Biochemist: The glycine at the very tip of this target stands out, ending a tail of three glycines with only backbone to offer. The protein is Campylobacter ThiS, from thiamine biosynthesis, and the binder is an antibody Fv.

The target sequence is: MKIKINGEFAEVSEGLSVFEYLEQNGFCLDRVAVEKDGEILSKTLWKATNLSDGKSYEIVEFVGGG

The starting design is: VH: QVQLVQSGAEVKKPGASVKVSCKASGYTSKIEQSNWMRQAPGQGLEWMGWIMVFNSDTKYADKFQGRVTFTLDTSISTAYMELSRLRSDDTAVYYCAREIAVGKRSKPYWGQGTLVTVSS VL: DVVMTQSPLSLPVTLGQPASISCRSSQSLLASNGNNYLHWYLQKPGQSPQLLIYKASNRDSGVPDRFSGSGSGTDFTLKISRVEAEDVGVYYCMQALGSTSTFGQGTKLEIK

Predicted starting complex, target first:
Amino acid sequence: MKIKINGEFAEVSEGLSVFEYLEQNGFCLDRVAVEKDGEILSKTLWKATNLSDGKSYEIVEFVGGG
Amino acid sequence: QVQLVQSGAEVKKPGASVKVSCKASGYTSKIEQSNWMRQAPGQGLEWMGWIMVFNSDTKYADKFQGRVTFTLDTSISTAYMELSRLRSDDTAVYYCAREIAVGKRSKPYWGQGTLVTVSS
Amino acid sequence: DVVMTQSPLSLPVTLGQPASISCRSSQSLLASNGNNYLHWYLQKPGQSPQLLIYKASNRDSGVPDRFSGSGSGTDFTLKISRVEAEDVGVYYCMQALGSTSTFGQGTKLEIK
């Protein structure tokens, strides 16, 4: 299915969680923040939240040293 | 415009604690990571750790684990670093660097530094 | 623990000439996404550090194109094609692959 991530459509497996997406794409989980439809998605919800068609996601990656 | 202002210089005795503040202004983003670094006189940069503003998660460099604590007061846009059981080799300029979300990327801003002198 | 080793530690350069700074990591900084989590900072005299290059080769906003970063895995290079007076300062590489960060020792660039 196609999901809008950082303004671009990405093809993802059905049932893929936010947590799984971040791991598959090589993000360090301690260095990212996720917004779902403009709202911060708590890290504690990443495993329980599947990427959904019709939703918009922003992934912000921190440099880690300023 | 974004500004980070750190608290003033401090002189401490061995065994004391110090708490450095880092106040931000000029933005409203909740997606932010605050990093802390130090630099001993004539020496290089040393990373101490980070705190995530939106969930208060922390990570400390192993060297400082057990002596350093990062806290936040979001009501006044201020991050704090407290270092305990000070010794003379903790004498350094302490920097905060706050990374603020701007679209897909974070944009880093640095405070002016705070000199902490530990001497008997 | 990741060890970051820079060379040289002192770099006197003639104005207008190229400069090259090496950074080596004790562990690979290449993530499964193909990015190298190696960043470069400059601390000009009397100033706080500033980000120059992120993820090995990407210039931060406002950084002149005479600065370039390259390398992958454990070996990285920062190049300045033509050194200007404003480039004087201490250059640091920093690894940030996992949840912790580590700076190199710094390379002091001076005009001779």
């Amino acid at each position: 299915m196609k999901i809008k991530i950082n303004g671009e459509f990405a093809e993802v497996s059905e049932g893929l969680s936010v947590f799984e997406y971040l791991e598959q794409n090589g993000f360090c989980l301690d260095r990212v923040a996720v917004e779902k439809d403009g709202e911060i998605l708590s890290k504690t919800l990443w495993k329980a939240t599947n990427l959904s068609d019709g939703k918009s996601y922003e992934i912000v990656e921190f440099v880690g040293g300023g | 415009q974004v500004q980070l202002v750190q608290s003033g210089a401090e002189v401490k005795k061995p065994g004391a604690s110090v708490k450095v503040s880092c106040k931000a202004s000029g933005y409203t983003s909740k997606i932010e990571q605050s990093n802390w670094m130090r630099q001993a006189p004539g020496q290089g940069l040393e990373w101490m750790g980070w705190i995530m503003v939106f969930n208060s998660d922390t990570k400390y460099a192993d060297k400082f684990q057990g002596r350093v604590t990062f806290t936040l007061d979001t009501s006044i846009s201020t991050a704090y670093m407290e270092l305990s059981r000070l010794r003379s080799d903790d004498t350094a300029v302490y920097y905060c660097a706050r990374e603020i979300a701007v679209g897909k990327r974070s944009k880093p801003y640095w405070g002016q530094g705070t000199l902490v002198t530990v001497s008997s | 623990d990741v060890v970051m080793t820079q060379s040289p530690l002192s770099l006197p350069v003639t104005l207008g000439q190229p400069a090259s700074i090496s950074c080596r990591s004790s562990q690979s900084l290449l993530a499964s996404n193909g990015n190298n989590y190696l960043h470069w900072y400059l601390q000009k005299p009397g100033q706080s550090p500033q980000l120059l290059i992120y993820k090995a080769s990407n210039r931060d906003s406002g950084v002149p194109d005479r600065f370039s970063g390259s390398g992958s895995g454990t070996d990285f290079t920062l190049k300045i094609s033509r050194v200007e007076a404003e480039d004087v300062g201490v250059y640091y590489c920093m690894q940030a692959l996992g949840s912790t960060s580590t700076f190199g020792q710094g390379t002091k660039l001076e005009i001779k």

How do they meet?

Structural biologist: The target's tail, Phe62 to Gly66, lies between VH and VL, while the antibody loops reach target residues including Arg31, Ile40 and Glu61. All structures and binding effects here are computed, with no experimental measurements behind them. Numbering runs sequentially along each chain, without an antibody scheme. Binder residues always carry VH or VL; the others belong to the target. The baseline is the best design so far, initially the starting one.

Biochemist: What happens with VH Glu99→Met + VL Leu97→Ile?

Structural biologist: The modelled interaction gets much weaker. VH Glu99, in CDR-H3, hydrogen-bonds to the target backbone from Val63 through Gly66. Methionine touches Phe62 and Gly65 but makes none of those bonds, which is the likely cost. VL position 97 only grazes Cys28 with either side chain.

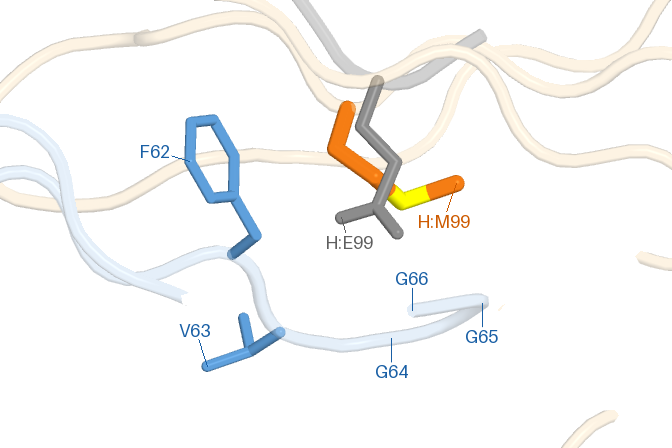
VH Glu99→Met beside target Phe62 to Gly66, with the old side chain gray, the new one orange and target residues blue. Dashes in these pictures mark polar contacts in a single prediction; the description keeps to bonds found in a majority of the models.

Biochemist: And VH Glu99→Asp + VH Lys104→Gly?

Structural biologist: The modelled interface deteriorates. Aspartate keeps the charge and the bonds to Val63 and Gly64 but, being a carbon shorter, apparently cannot reach Gly65 and Gly66. The glycine also gives up a contact with Asn6, so either edit may contribute.

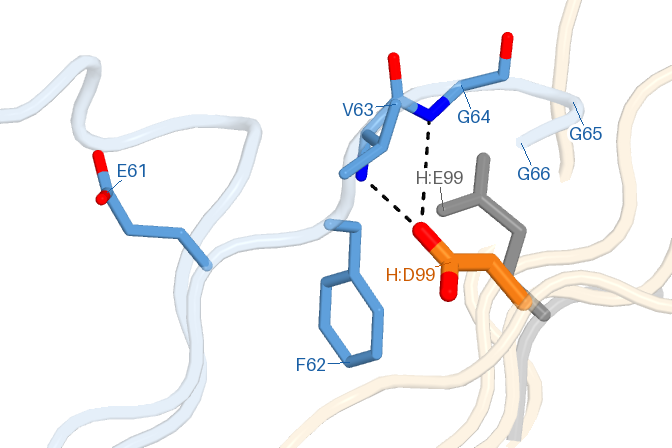
VH Glu99→Asp with target Glu61 to Gly66.

Biochemist: How about VH Glu32→Ile + VH Glu99→His?

Structural biologist: That weakens the modelled interaction. Histidine engages only Gly64, where glutamate spans the tail, perhaps because a rigid ring fits the space less well. VH position 32 scarcely meets Phe62 before or after.

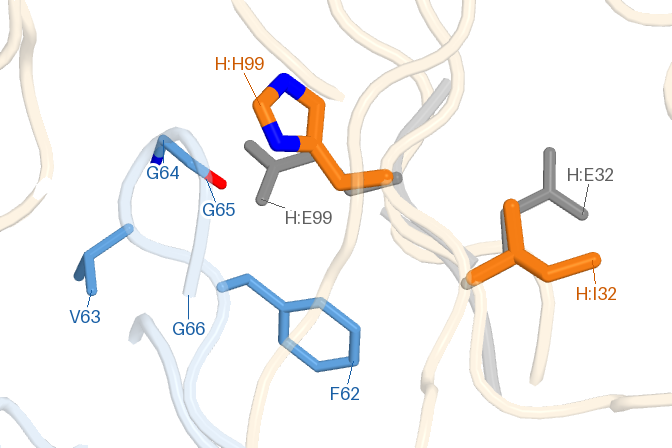
VH Glu32→Ile + VH Glu99→His with target Phe62 to Gly66.

Biochemist: What does VL Asn33→Thr + VL Met94→Thr do?

Structural biologist: The modelled interface deteriorates sharply. In CDR-L1, VL Thr33 touches Asn25 and Gly26 but lacks asparagine's hydrogen bonds to their backbone. In CDR-L3, VL Thr94 loses methionine's contact with Gly64 and Gly65. Threonine's short, branched side chain may lack the reach in both places.

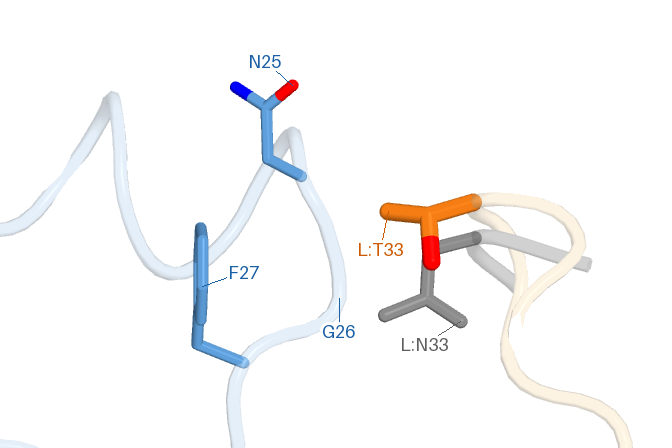
VL Asn33→Thr near target Asn25, Gly26 and Phe27.

Biochemist: And VH Phe54→Gly + VL Asn33→His?

Structural biologist: The modelled interaction gets weaker. Glycine removes a CDR-H2 ring that lies against Ala33, Ile40 and Phe62, probably leaving that hydrophobic patch less covered. The histidine exchanges backbone hydrogen bonds at Asn25 and Gly26 for bonding at Glu23.

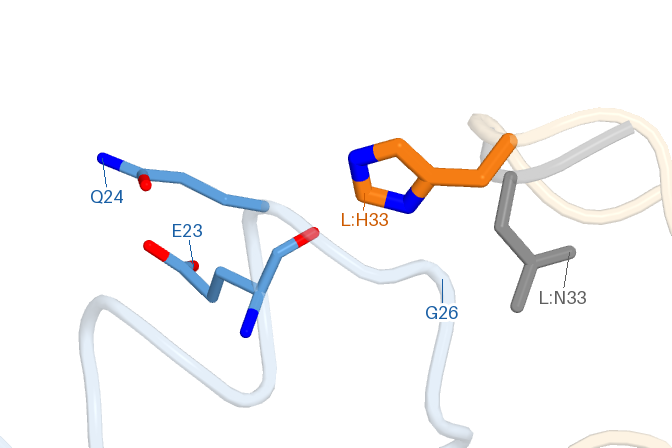
VL Asn33→His near target Glu23, Gln24 and Gly26, with the old binder laid onto the new pose.

Biochemist: What about VH Glu99→His + VH Lys104→Gly?

Structural biologist: This variant has a weaker modelled interaction. Histidine now rests against Phe62 with no hydrogen bonds to the tail, and the glycine loses Asn6. VH Asn35 and VH Trp47 also lose their tail contacts, suggesting that the disturbance spreads to neighbours.

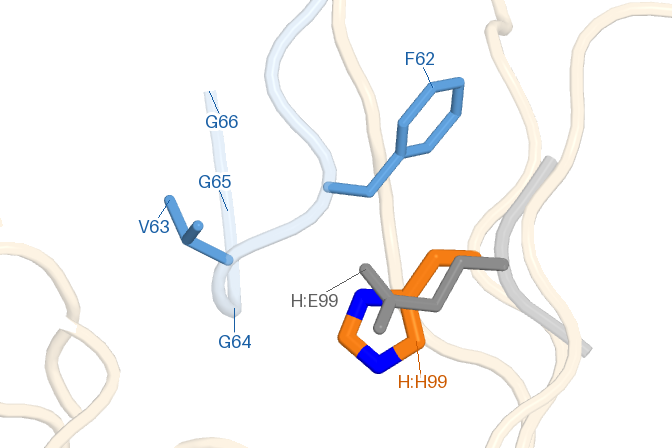
VH Glu99→His alongside target Phe62 to Gly66.

Biochemist: How does VL Ala31→Leu + VL Tyr37→Asp fare?

Structural biologist: The modelled interface deteriorates greatly. VL Tyr37 lies against Glu61 and hydrogen-bonds to it. Aspartate does neither, and its negative charge may be unwelcome near that glutamate. VL position 31 remains at the fringe, by Gly26.

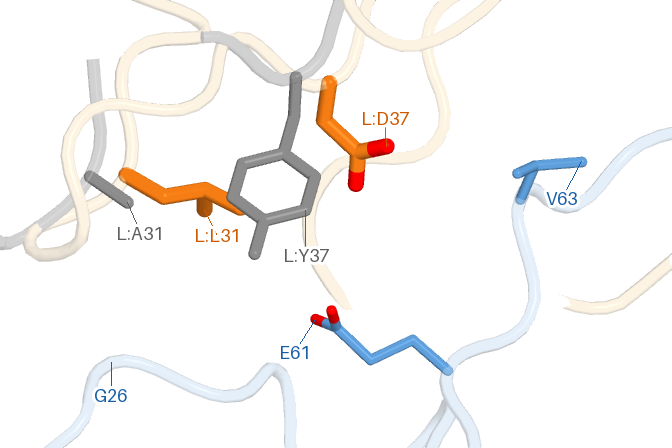
VL Ala31→Leu + VL Tyr37→Asp with target Gly26, Glu61 and Val63.

Biochemist: And VH Gln33→Leu + VH Glu99→Asp?

Structural biologist: The modelled interaction weakens. Leucine keeps the Phe62 contact and adds Arg31, but aspartate again lacks the bonds to Gly65 and Gly66. I infer that the looser hold on the tip outweighs anything leucine offers.

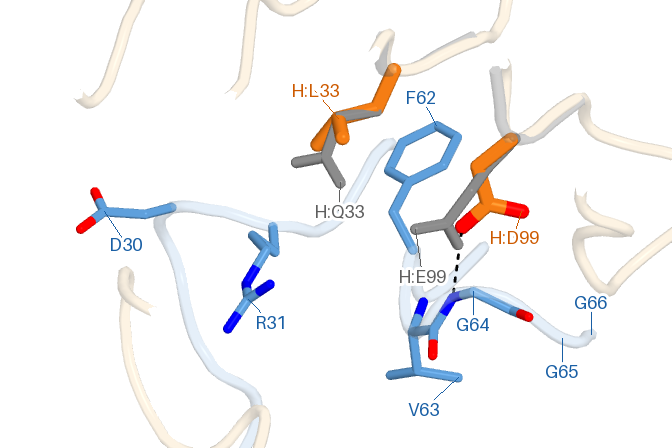
VH Gln33→Leu + VH Glu99→Asp with target Asp30, Arg31 and Phe62 to Gly66.

Biochemist: What comes of VH Ile31→Leu + VL Ser32→Asn?

Structural biologist: A weaker modelled interaction. VH Ile31, in CDR-H1, touches Glu35, Ile40, Val60 and Phe62, whereas leucine retains only Glu35 and Ile40. The side chains are the same size, so branching probably matters. VL position 32 just brushes Gly26 either way.

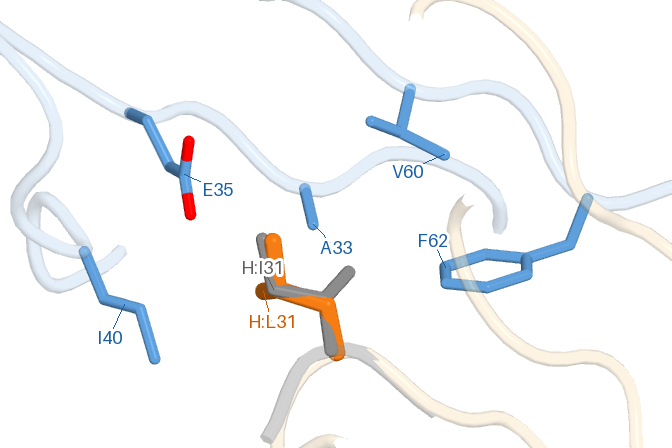
VH Ile31→Leu among target Ala33, Glu35, Ile40, Val60 and Phe62.

Biochemist: What about VH Ala97→Thr + VL Met94→Tyr?

Structural biologist: The modelled interface deteriorates. Tyrosine adds hydrogen bonds to the Gly64 and Gly65 backbone, but VH Asn35 and VH Trp47 lose Gly64, and VH Trp110 loses Gly66. The bulky ring may nudge the tail away from its existing partners. VH position 97 hardly contacts the tail in either form.

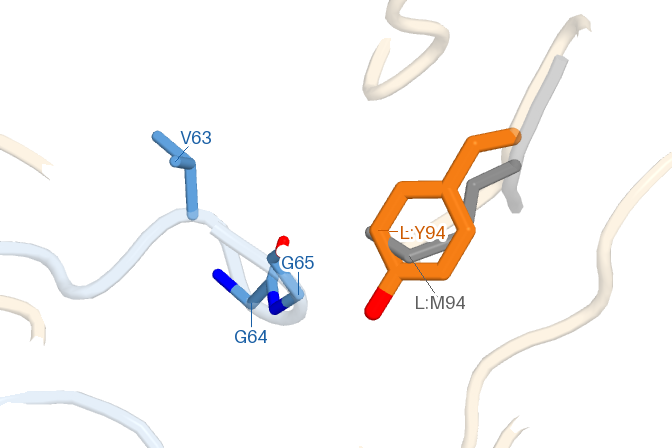
VL Met94→Tyr beside target Val63, Gly64 and Gly65.

Biochemist: And VH Glu32→Met + VH Glu99→Met?

Structural biologist: The modelled interaction gets weaker, and the antibody docks differently. VH Met99 has no bonds to the tail and only skims Val60 and Glu61, while VH position 32 stays marginal. This suggests that the glutamate helps set the binding orientation.

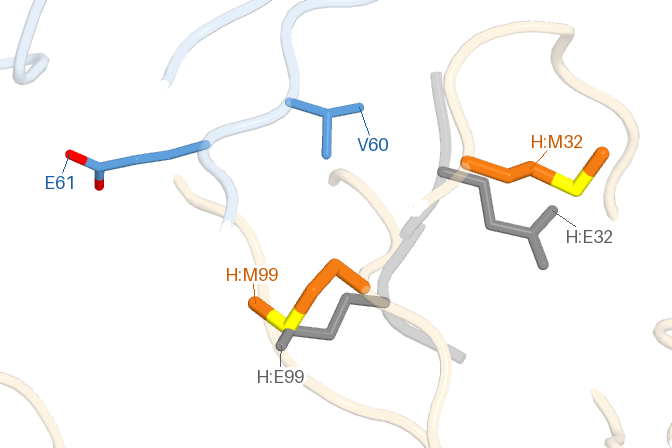
VH Glu32→Met + VH Glu99→Met near target Val60 and Glu61, with the old binder laid onto the new pose.

Biochemist: What does VH Phe54→Tyr + VH Ser106→Thr do?

Structural biologist: The modelled interface improves, and this variant becomes the baseline. Tyrosine keeps Ile40 while giving up Ala33 and Phe62, and threonine touches Phe62 as serine does. Elsewhere, VH Ile31 picks up Ala33, and VL His39 bonds to the Val63 backbone. The surfaces may settle together better, but neither edit can be credited alone.

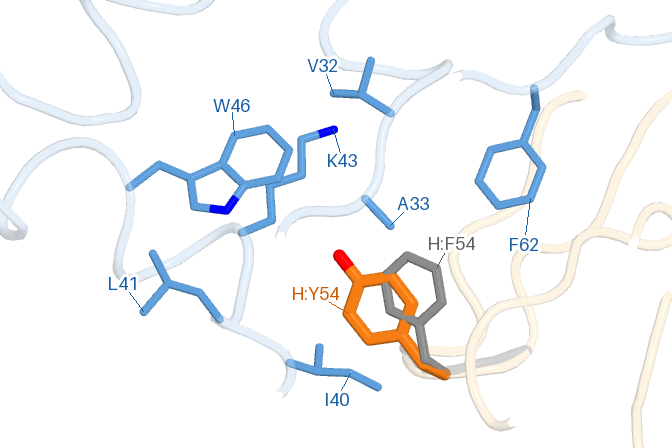
VH Phe54→Tyr with target Ala33, Ile40, Lys43, Trp46 and Phe62.

Biochemist: How about VH Lys30→Pro + VH Lys104→Gly?

Structural biologist: The modelled interaction is essentially unchanged, so the baseline stays. Proline preserves the contact with Ile40. Glycine loses Asn6 and a backbone hydrogen bond with Glu61, which suggests those contacts are dispensable, unless the proline compensates.

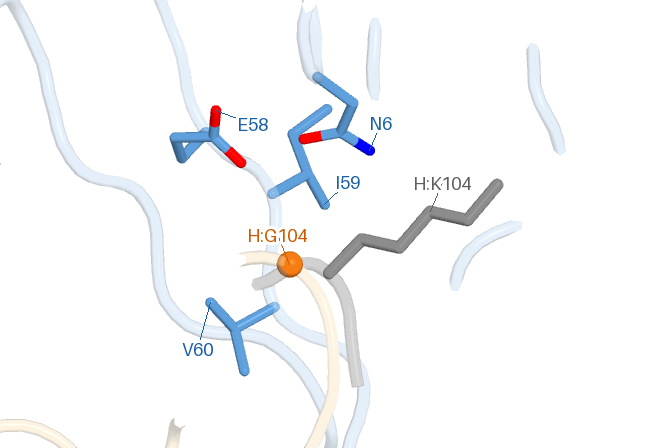
VH Lys104→Gly near target Asn6, Glu58, Ile59 and Val60.

Biochemist: And VH Pro108→Gln + VL Tyr37→Phe?

Structural biologist: The modelled interaction becomes far weaker. Phenylalanine still meets Glu61 but has no hydroxyl to bond with it. Glutamine gains a hydrogen bond to Gly66, yet VH Asn35 and VH Trp47 lose Gly64. The missing hydroxyl, a reshaped tail pocket, or both could be responsible.

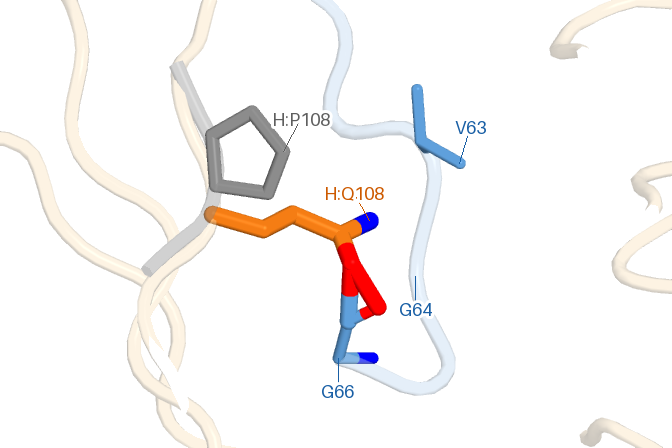
VH Pro108→Gln beside target Val63, Gly64 and Gly66.

Biochemist: What happens with VH Ile31→Asn + VL Ser101→Asp?

Structural biologist: The modelled interface deteriorates severely. Asparagine hydrogen-bonds to Glu35 but abandons Val60 and Phe62. Aspartate forms a salt bridge with Arg31 in place of serine's hydrogen bond, and bonds to Gly65 instead of Gly64. These polar contacts probably fail to repay the lost hydrophobic packing and the cost of burying a charge.

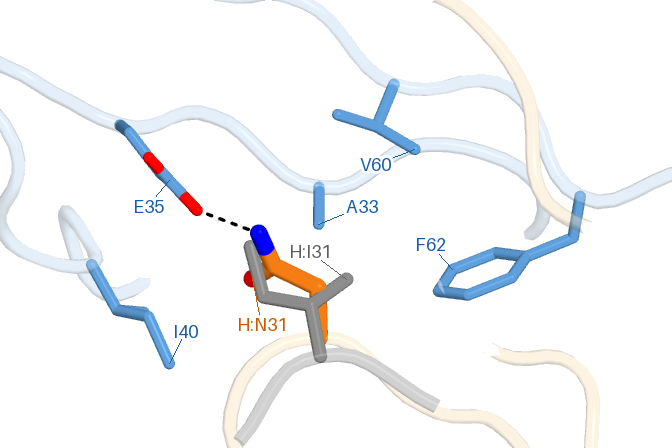
VH Ile31→Asn among target Ala33, Glu35, Ile40, Val60 and Phe62.

Biochemist: And VH Tyr54→Arg + VL Ser101→Thr?

Structural biologist: The modelled interaction weakens, and the antibody shifts on the target. Arginine only grazes Ile40, where the ring makes steady contact. Threonine has a hydroxyl too, yet loses serine's bonds to Arg31 and Gly64, possibly because its extra methyl is hard to accommodate.

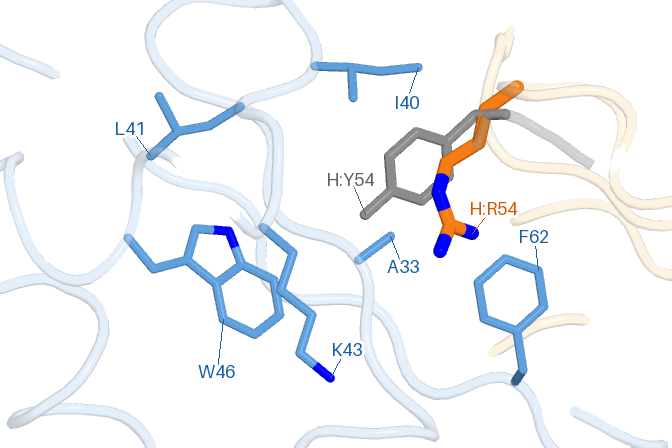
VH Tyr54→Arg with target Ala33, Ile40, Lys43, Trp46 and Phe62.

Biochemist: How does VH Ile31→Ala + VH Glu99→Gly fare?

Structural biologist: It gives a much weaker modelled interaction, with a displaced pose. Alanine keeps Ala33 and Val60 but loses Glu35, Ile40 and Phe62, while glycine makes none of glutamate's bonds to the tail. Trimming both side chains likely loosens the patch and the tail together.

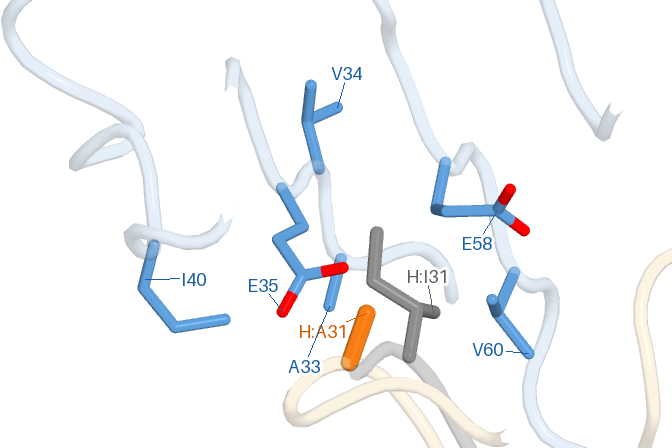
VH Ile31→Ala near target Ala33, Glu35, Ile40 and Val60, with the old binder laid onto the new pose.

Biochemist: What about VH Gln33→Leu + VH Ala101→Tyr?

Structural biologist: The modelled interaction gets stronger, and both edits join the baseline. Leucine again touches Arg31 as well as Phe62, this time with VH Glu99 intact. Tyrosine meets Val60 as alanine does, perhaps covering more of it. VH Asn35 and VH Tyr54 gain hydrogen bonds to the backbone of Gly65 and Lys43, respectively. Each edit's share remains unresolved.

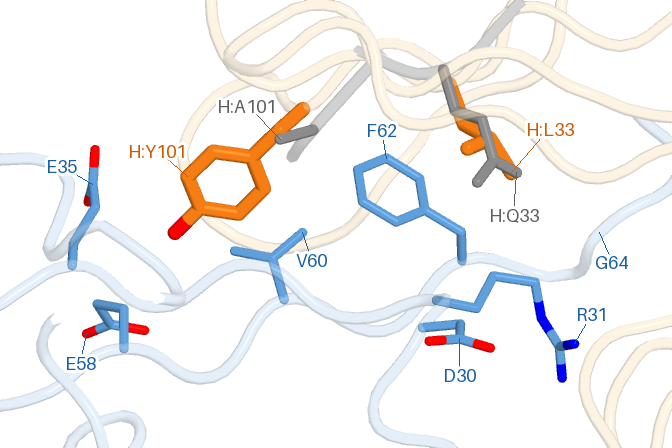
VH Gln33→Leu + VH Ala101→Tyr with target Arg31, Glu35, Val60 and Phe62.

Biochemist: Which design is best overall?

Structural biologist: That one, carrying VH Gln33→Leu + VH Phe54→Tyr + VH Ala101→Tyr + VH Ser106→Thr, with VL unchanged. Its modelled interaction is much stronger than the starting design's, and its interface is predicted with confidence.

Its sequence is: VH: QVQLVQSGAEVKKPGASVKVSCKASGYTSKIELSNWMRQAPGQGLEWMGWIMVYNSDTKYADKFQGRVTFTLDTSISTAYMELSRLRSDDTAVYYCAREIYVGKRTKPYWGQGTLVTVSS VL: DVVMTQSPLSLPVTLGQPASISCRSSQSLLASNGNNYLHWYLQKPGQSPQLLIYKASNRDSGVPDRFSGSGSGTDFTLKISRVEAEDVGVYYCMQALGSTSTFGQGTKLEIK

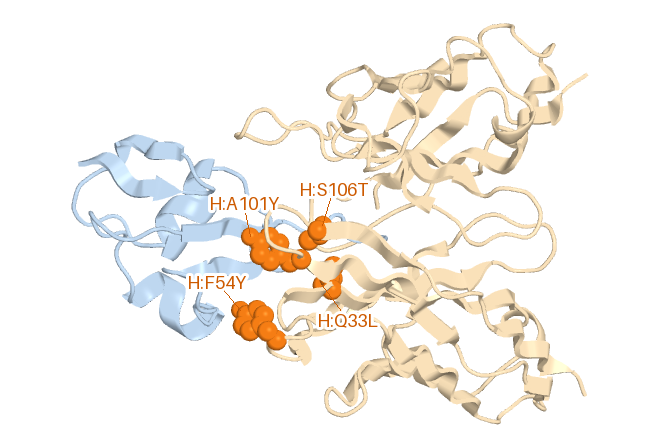
The whole final complex, with the target pale blue, the binder pale orange and side chains that differ from the start as orange spheres.

Biochemist: So what does this target want from a binder?

Structural biologist: The edits come in pairs, so preferences at single positions are inferences. Above all, the predictions favor a snug pocket that hydrogen-bonds to the tail's backbone. VH Glu99 is central, and every variant replacing it fares worse. VH Asn35, VH Trp47, VL Tyr41 and the small VL Ser101 add bonds, while flexible VL Met94 lines the pocket.

For the hydrophobic patch of Ile40, Val60 and Phe62, they favor branched side chains at VH Ile31, VH Leu33 and VH Thr106, with aromatic rings at VH Tyr54 and VH Tyr101. Around it, they favor matched polar partners: the VL Tyr37 hydroxyl and VL Lys55 for Glu61, VL Asn33 for the Asn25 backbone, and the VL CDR-L3 backbone for Arg31.

They argue against shortening the side chains that hold the tail, crowding its pocket, putting an acid beside Glu61, or replacing the patch's cover with tiny or strongly polar residues. A new hydrogen bond or salt bridge is no assurance of stronger predicted binding when the tail loses its existing contacts.